# Fitting a nanobody to the helices of a sigma factor

The nanobody covers a helical surface where aromatic and aliphatic side chains lie among acidic ones. This surface belongs to a Sigma-70 family RNA polymerase sigma factor from Actinomycetes. All structures and outcomes here are computed predictions, plausible but never checked by measurement.

Target sequence: MAPSGSDRRKTPTRTQRKGAGVRPTDVLVQTPAHAEATFDAVYAAHYVVLVRLAYVTTGSRQVAEDVVQEVFIEWLRRIDDVREPVPYLRRAVVSRCTSWLRRRIVERRHSTVDQGPPPLPPPDGTTTAVRAALTRLSHRQRSVVFLRYYLDLPVDEIAATLDCRPGTVKSLLHRSLSALQEHLDDE

Starting nanobody: EVQLVESGGGLVQAGDSLRLSCTASGRTSDILTTAWFRQAPGKEREFVSVILLVRRSTDYADSVRGRFSISADSAKNTVYLQMNSLKPEDTAVYYCAVAGRLIPRLRYQSSGYDHWGQGTQVTVSS

In silico complex, binder last:
């Protein structure tokens, strides 16, 4: 029996001489499987919390889920360019919620039907009194309270998320807590 | 409001190739994910391949990886499944399905899809 080390010809998958056409970056950074694995992991870990942030901010579950979907889609498009996905996603969620709220205010000015603010469903484990108190907060106050007390973020990170100065965050937190305490004391 | 029409099925011999097409009409601008599933007689519907249109990222069931290729032509609202080196165990009805939301873990499961085509029969004889 002849040894099989010879040739040739045929099905030479190696003659598909492709080593010469491969750019250095094609091998590592641009494989879809790597980016998709990162996307799946971040989604699994953070989707629910980001929906809660949007929900607390806007008062609408459907809007919250739509916002977070759009944010994840936008992140996926630029996933190779974003070094810190979770802070990026938080900022994007807040920004889109703010845009949605501003558009809703413009629509109310053109409508003959006054649509009051959406009801604010509470975070899990809150009482009816706390739920009612949270409804009285502005949308920005709801965001800052969620970021500080549910997510336990430091003031500097909240400031980056809300696109404001840390002093503004401290003032928002103070006013939000005062409003919550006053509402609960009123019964 | 999305209609899907599969085409390109047929009877072929083992080792042959086929190309399936899935053409979408209606509200197609919301489609983010298109997948192929298949169902052999007496078996459950199983995942074959998926394309995520945002990055044109693709994935495949292990049983078809290296033999099948999924691609999209956005101008025609059509997704293709190129099936090479067909085997008798590839015999099934092939379905395309689309989803308008990103649900990463569900893209491999039939429950993650909103709209389905009627299916096209692929039969591979020995």
């Amino acid at each position: 029996m002849a040894p099989s080390g010879s040739d040739r010809r045929k099905t030479p998958t190696r003659t598909q001489r492709k080593g010469a056409g491969v750019r250095p970056t094609d091998v590592l950074v641009q494989t879809p499987a790597h980016a998709e694995a990162t996307f799946d992991a971040v989604y699994a870990a953070h989707y629910v919390v980001l929906v809660r942030l949007a929900y607390v901010t806007t008062g609408s579950r459907q809007v919250a889920e739509d916002v977070v979907q759009e944010v994840f889609i936008e992140w996926l498009r630029r996933i190779d360019d974003v070094r810190e996905p979770v802070p990026y996603l938080r900022r994007a969620v807040v920004s889109r919620c703010t845009s949605w709220l501003r558009r809703r205010i413009v629509e109310r000015r053109h409508s003959t039907v006054d649509q009051g603010p959406p009801p604010l469903p509470p975070p899990d484990g809150t009482t009816t009194a706390v739920r009612a108190a949270l409804t009285r907060l502005s949308h920005r106050q709801r965001s800052v309270v969620f970021l500080r007390y549910y997510l336990d973020l430091p003031v500097d990170e909240i400031a980056a998320t809300l696109d404001c100065r840390p002093g503004t965050v401290k003032s928002l937190l103070h006013r939000s807590l005062s409003a919550l305490q006053e509402h609960l004391d009123d019964e | 409001e999305v209609q899907l029409v599969e085409s390109g099925g047929g009877l072929v011999q083992a080792g042959d190739s086929l190309r399936l097409s899935c053409t979408a009409s209606g509200r197609t601008s919301d489609i983010l994910t298109t997948a192929w599933f298949r169902q052999a007689p007496g078996k459950e519907r199983e995942f074959v391949s998926v394309i995520l249109l945002v990055r044109r990222s693709t994935d495949y069931a292990d049983s078809v990886r290296g033999r099948f290729s999924i691609s999209a032509d956005s101008a025609k609202n059509t997704v293709y499944l190129q099936m090479n080196s067909l085997k008798p165990e590839d015999t099934a009805v092939y379905y395309c399905a689309v989803a308008g939301r990103l649900i990463p873990r569900l893209r491999y499961q039939s429950s993650g899809y909103d709209h389905w085509g009627q299916g096209t029969q692929v039969t591979v004889s020995s």

The target's hydrophobic patch includes F39, Y43, F72, I73 and L76, with the acids E36, D40, D66 and D80 nearby. Every edit is made in the binder. Each mutant is compared with the parent sequence, meaning the best design so far.

## Mutant 1: S29D

The binder is altered by S29D, and its predicted grip on the target tightens. Neither serine nor aspartate at this CDR1 position keeps a lasting contact with the target. The binder's placement shifts, but the contacts do not explain the gain. S29D joins the parent sequence.

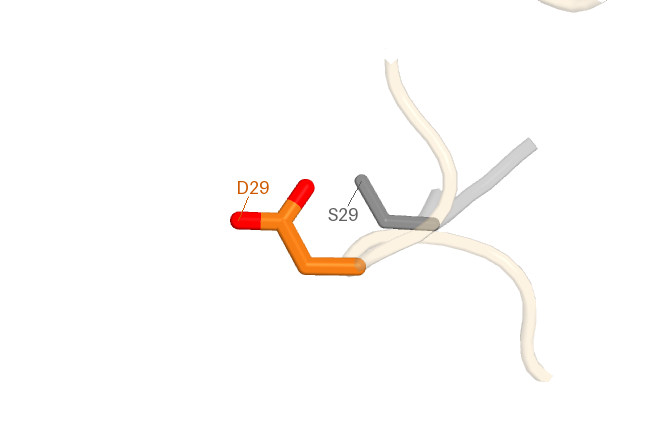
S29D is shown with the old side chain gray and the new one orange; target residues, blue in other close-ups, are too distant to draw. Only one of the repeated predictions is pictured each time, with dashes for its possible hydrogen bonds; the description keeps to bonds found in a majority of the models.

## Mutant 2: L52F

The L52F mutant is expected to bind far less avidly than the parent sequence. L52, in CDR2, only grazes target E36, yet with phenylalanine the binder cannot be placed reliably. A rigid ring may not fit here. Leucine stays.

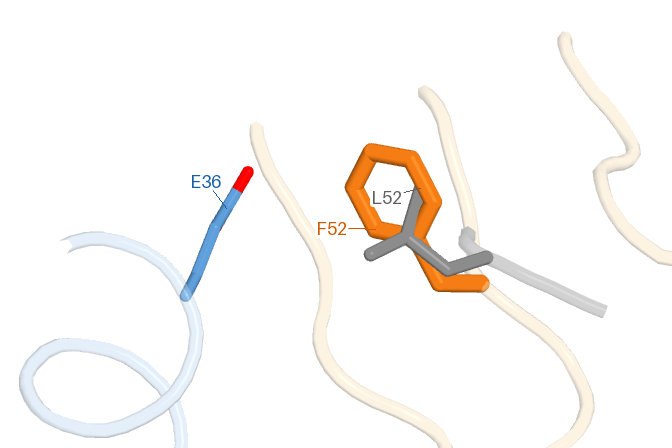
L52F is shown beside target E36.

## Mutant 3: L102N

Compared with the parent sequence, the binder carrying L102N shows a large loss of predicted affinity. L102, in CDR3, rests against target F39 and I73, while its backbone hydrogen-bonds to target Y43 and Q69. Asparagine leaves no dependable binding mode, probably because its polar amide, though similar in size, suits this greasy patch poorly. The edit is dropped.

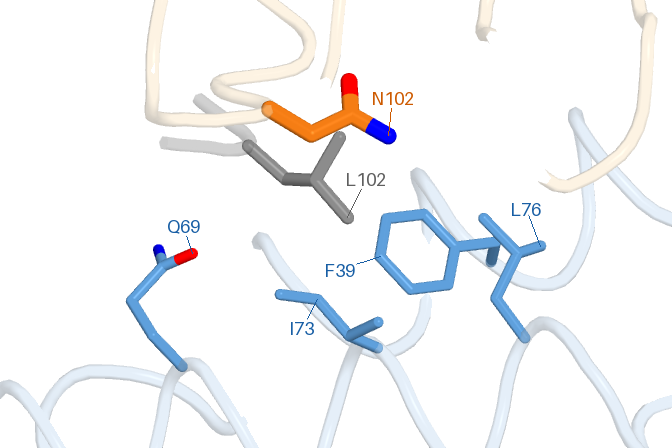
L102N is overlaid on the parent pose with target F39, Q69, I73 and L76.

## Mutant 4: L52F/R107K

Swap in L52F/R107K and the nanobody ends up a much weaker binder in the model. In the parent sequence, L52 brushes target E36 and CDR3's R107 forms a salt bridge with target D40; the mutant's placement is uncertain. L52F alone is already damaging, so this says little about lysine. The pair is discarded.

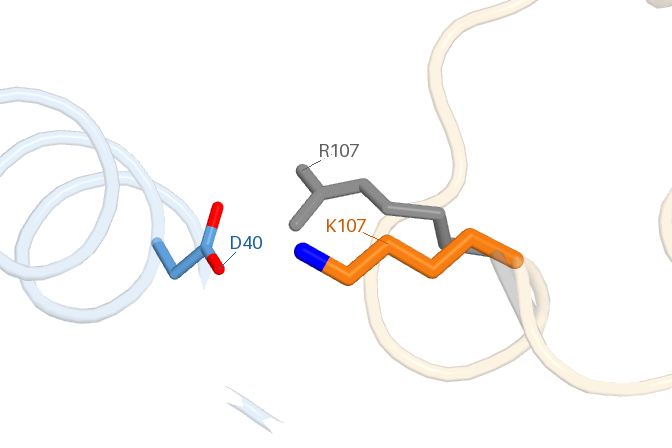
R107K is overlaid on the parent pose with target D40.

## Mutant 5: S57A

The edit S57A leaves the binder's predicted grip about as it was. S57, in CDR2, lies against target E36 and hydrogen-bonds to it. Alanine keeps the packing but loses the bond as the binder shifts, which suggests the hydroxyl adds little here. The parent sequence keeps serine.

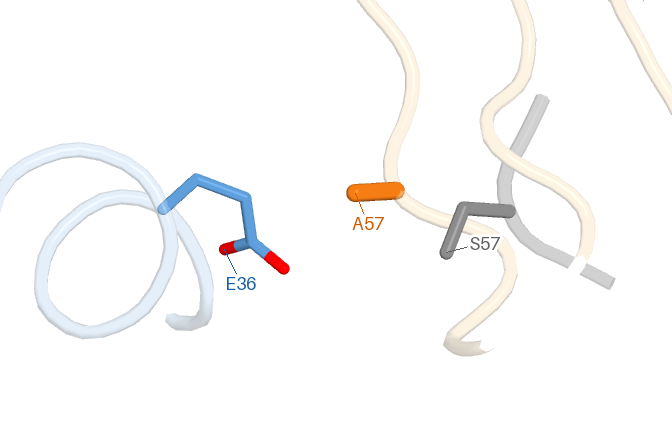
S57A is shown beside target E36.

## Mutant 6: S57G/L102H

The S57G/L102H mutant is predicted to bind far less avidly than the parent sequence, and no reliable complex emerges. Glycine removes the side chain that meets target E36, while histidine puts a polar ring where leucine meets target F39 and I73. Mutant 3 makes L102H the likelier cause, though the edits are not separated. Neither is kept.

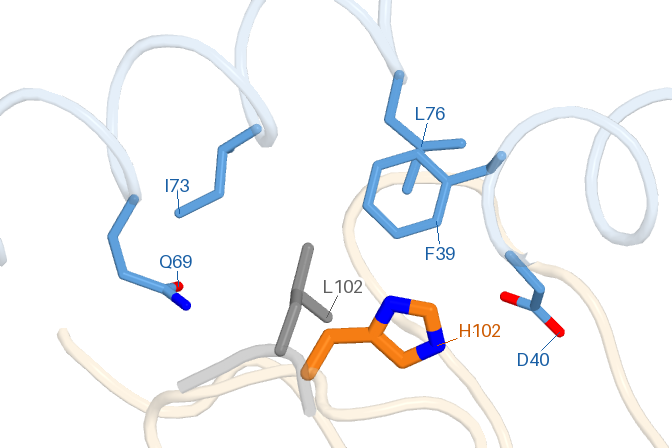
L102H is overlaid on the parent pose with target F39, D40, Q69, I73 and L76.

## Mutant 7: T33Y/R55L

Relative to the parent sequence, the binder carrying T33Y/R55L shows a gain in computed affinity. Position 33, in CDR1, has no stable target contact before or after. In CDR2, R55 forms salt bridges with target E36 and D80 and touches target L76 and I79, whereas L55 nestles against target A35, E36 and L76.

The binder also resettles. Its L52 now presses on target E36 and L76, and its S57 reaches target P32. Meanwhile, its L102 loses the backbone bond to target Y43, and its P104 leaves target F39 and D40. Closer CDR2 packing may outweigh these losses, but this mutant cannot credit either edit alone. Both are carried forward.

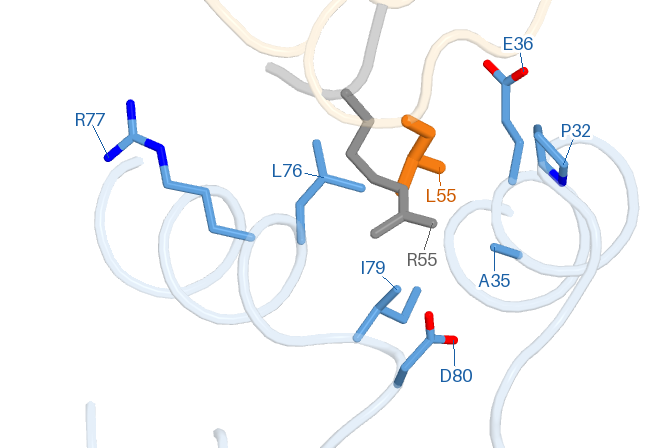
R55L is shown with target P32, A35, E36, L76, R77, I79 and D80.

## Mutant 8: R107L

Swap in R107L and the modelled binder ends up far weaker. R107 now forms salt bridges with target E36 and D40. Leucine cannot pair with these acids, which probably explains why no convincing placement is found. The edit is rejected.

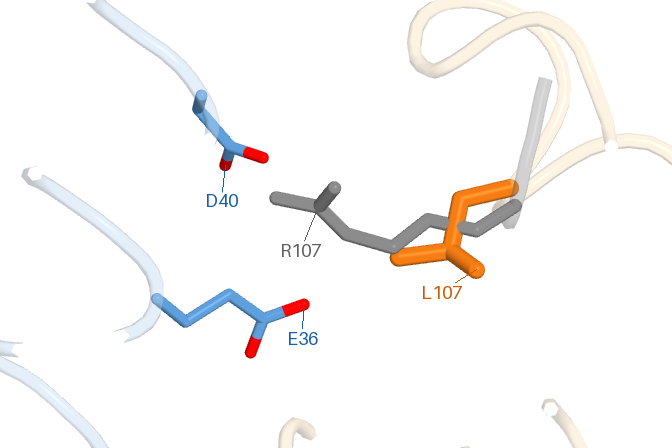
R107L is overlaid on the parent pose with target E36 and D40.

## Mutant 9: L52V

The binder is altered by L52V, and its predicted grip loosens. Leucine spans target E36 and L76, while the shorter valine only skims E36. Binder R107 gains packing against that same glutamate, apparently too little to make up for the lost reach. L52 remains.

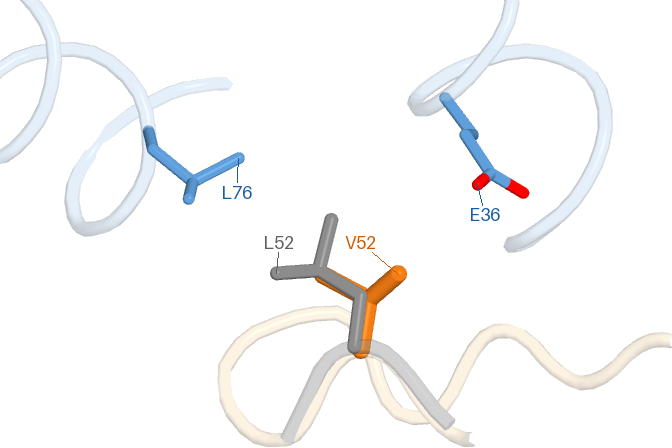
L52V is shown with target E36 and L76.

## Mutant 10: L55D

The L55D mutant is expected to bind much less avidly than the parent sequence. L55 sits against target A35, E36 and L76, and with aspartate the binder has no well-defined position. A carboxylate is probably repelled by the glutamate and poorly solvated beside the nonpolar residues. Leucine is retained.

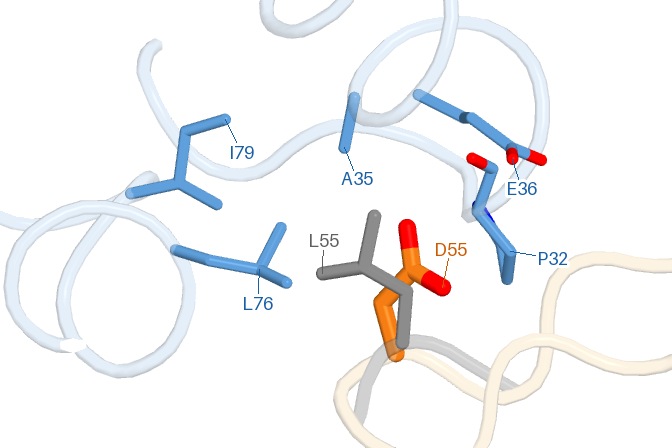
L55D is overlaid on the parent pose with target P32, A35, E36, L76 and I79.

## Mutant 11: R107K

Compared with the parent sequence, the binder carrying R107K shows a gain in predicted affinity. Lysine keeps arginine's salt bridges to target E36 and D40, so the contacts do not explain the difference, though its compact charged tip may fit better between the acids. An edit that accompanied a loss in mutant 4 thus helps when made alone in this background. K107 enters the parent sequence.

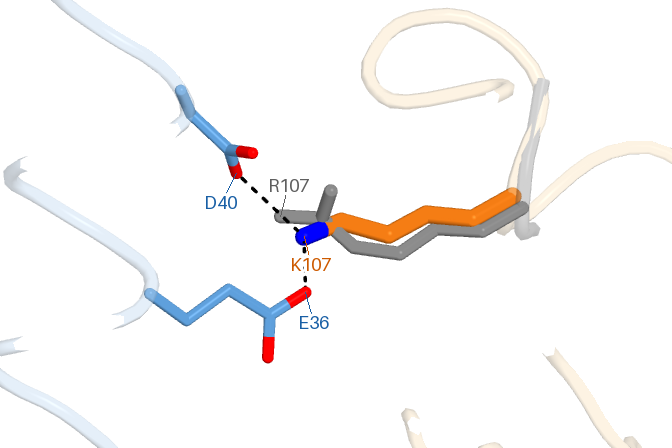
R107K is shown with target E36 and D40.

## Mutant 12: Y33K/L102Y

Swap in Y33K/L102Y and the nanobody is predicted to be a far weaker binder. Position 33 loses a glancing contact with target E36. L102 lies among target F39, Y43, F72 and I73; tyrosine retains only F39 of these, keeps the backbone bond to target Q69 and adds a hydrogen bond to target D40.

As the binder shifts, its P104 meets target D40 and its K107 loses the salt bridge to that acid. Tyrosine probably fits leucine's site poorly, although Y33K may contribute. Both edits are dropped.

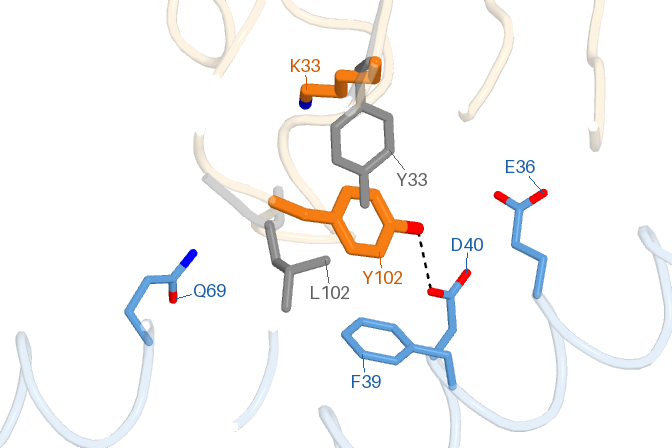
L102Y and Y33K are shown with target E36, F39, D40 and Q69, the old binder overlaid on the new pose.

## Mutant 13: L55R/K107R

The binder is altered by L55R/K107R, and its computed grip loosens greatly. R55 bridges to target D80 and touches target L76 and I79, but gives up target A35 and E36. R107 pairs with target D40 alone. In the shifted complex, binder L52 leaves target E36 and binder S57 leaves target P32. Together, the arginines seem to undo the fit around target E36, and the parent sequence stands.

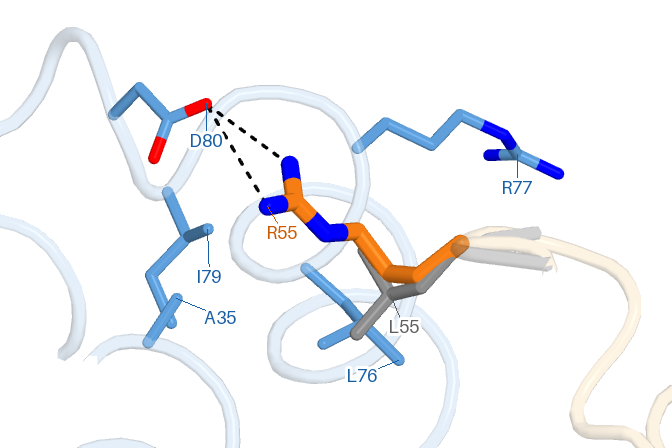
L55R is shown with target A35, L76, R77, I79 and D80, the old binder overlaid on the new pose.

## Mutant 14: R101S

The R101S mutant is expected to bind less avidly than the parent sequence. R101, in CDR3, forms a salt bridge with target D66 and lies along target Q69. Serine has only a faint contact with the glutamine, so lost charge and reach probably account for the decline. Arginine stays.

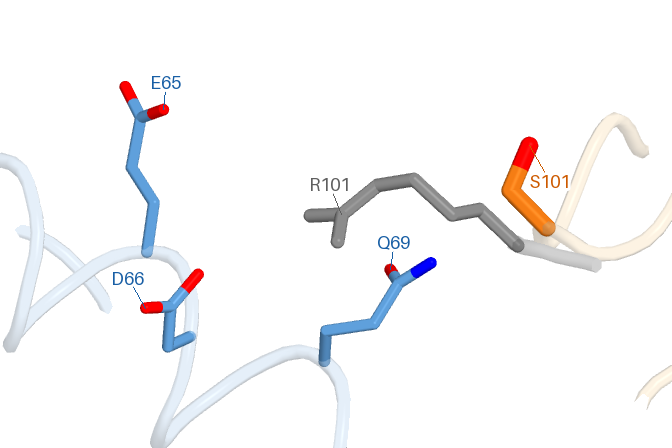
R101S is shown with target E65, D66 and Q69.

## Mutant 15: L102S

Against the parent sequence, the binder carrying L102S shows a large loss of modelled affinity, and its position becomes uncertain. Small, polar serine presumably cannot fill the space leucine occupies among target F39, Y43, F72 and I73. The edit is set aside.

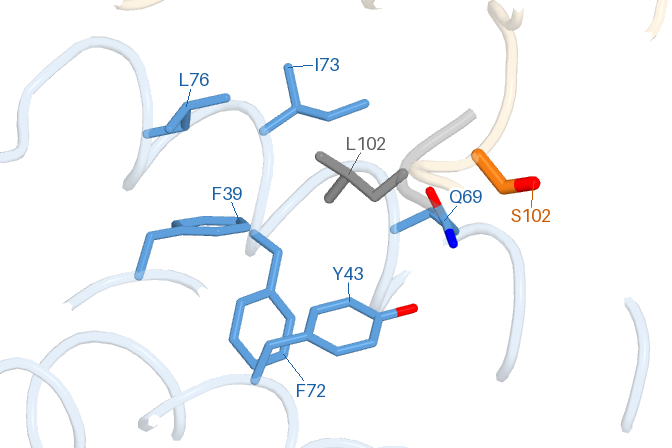
L102S is overlaid on the parent pose with target F39, Y43, Q69, F72, I73 and L76.

## Mutant 16: S57G/P104L

Swap in S57G/P104L and the prediction is a much weaker binder, with no trustworthy placement. In the parent sequence, S57 contacts target P32 and E36, and CDR3's P104 leans on target Y43. Adding glycine and removing proline could each make a loop floppier, but neither edit is tested alone. Neither is carried forward.

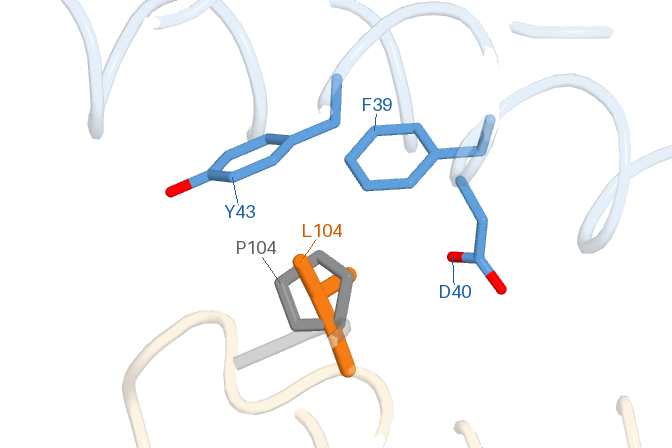
P104L is shown with target F39, D40 and Y43.

## Mutant 17: L52R

The edit L52R loosens the binder's predicted grip. Arginine still lies against target E36 and adds salt bridges to target E36 and D40, but loses leucine's contact with target L76. Binder K107 already pairs with those acids, so extra charge may be worth less than the hydrophobic contact it replaces. Leucine is kept.

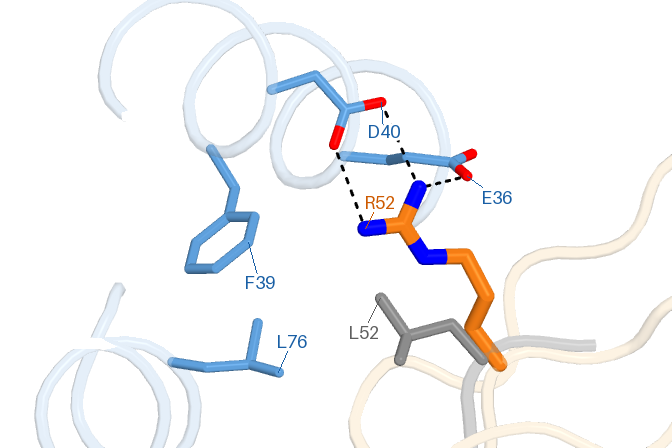
L52R is shown with target E36, F39, D40 and L76.

## The resulting design

The best design is mutant 11, which carries S29D/T33Y/R55L/R107K. It is predicted to bind far better than the starting nanobody, and its interface is modelled with confidence.

Final sequence: EVQLVESGGGLVQAGDSLRLSCTASGRTDDILYTAWFRQAPGKEREFVSVILLVLRSTDYADSVRGRFSISADSAKNTVYLQMNSLKPEDTAVYYCAVAGRLIPRLKYQSSGYDHWGQGTQVTVSS

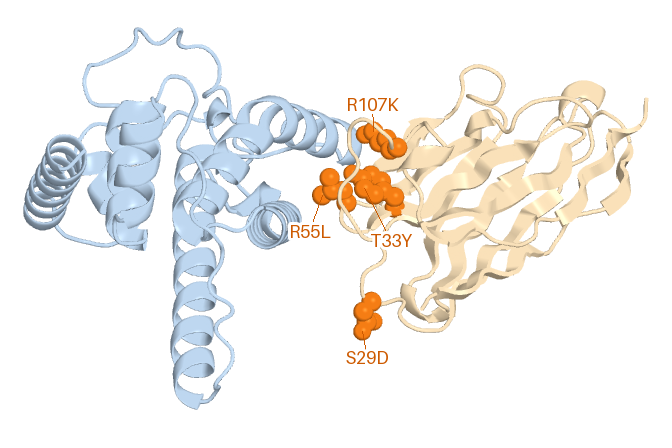
The final complex is shown with the target pale blue, the binder pale orange and side chains that differ from the start as orange spheres.

## What this target wants from a binder

The predictions favor leucines against the hydrophobic surface and positive charges beside the acids. Binder L102 sits among target F39, Y43, F72 and I73, while binder L52 and L55 span target E36 and L76. Position 107 wants a cation for target E36 and D40, preferably lysine, and position 101 does better with arginine than serine opposite target D66.

Binder L32, V54, S57 and P104 complete the interface, though only S57 is probed alone, and it tolerates alanine. Binder D29 and Y33 are carried along without a clear contact role.

The predictions argue against polar residues at 102, and probably rings there too. They also disfavor phenylalanine, valine or arginine at 52, aspartate at 55, leucine at 107, and restoring arginine at 55 and 107 together. On this surface, a new salt bridge appears to be a poor trade for a well-fitted leucine.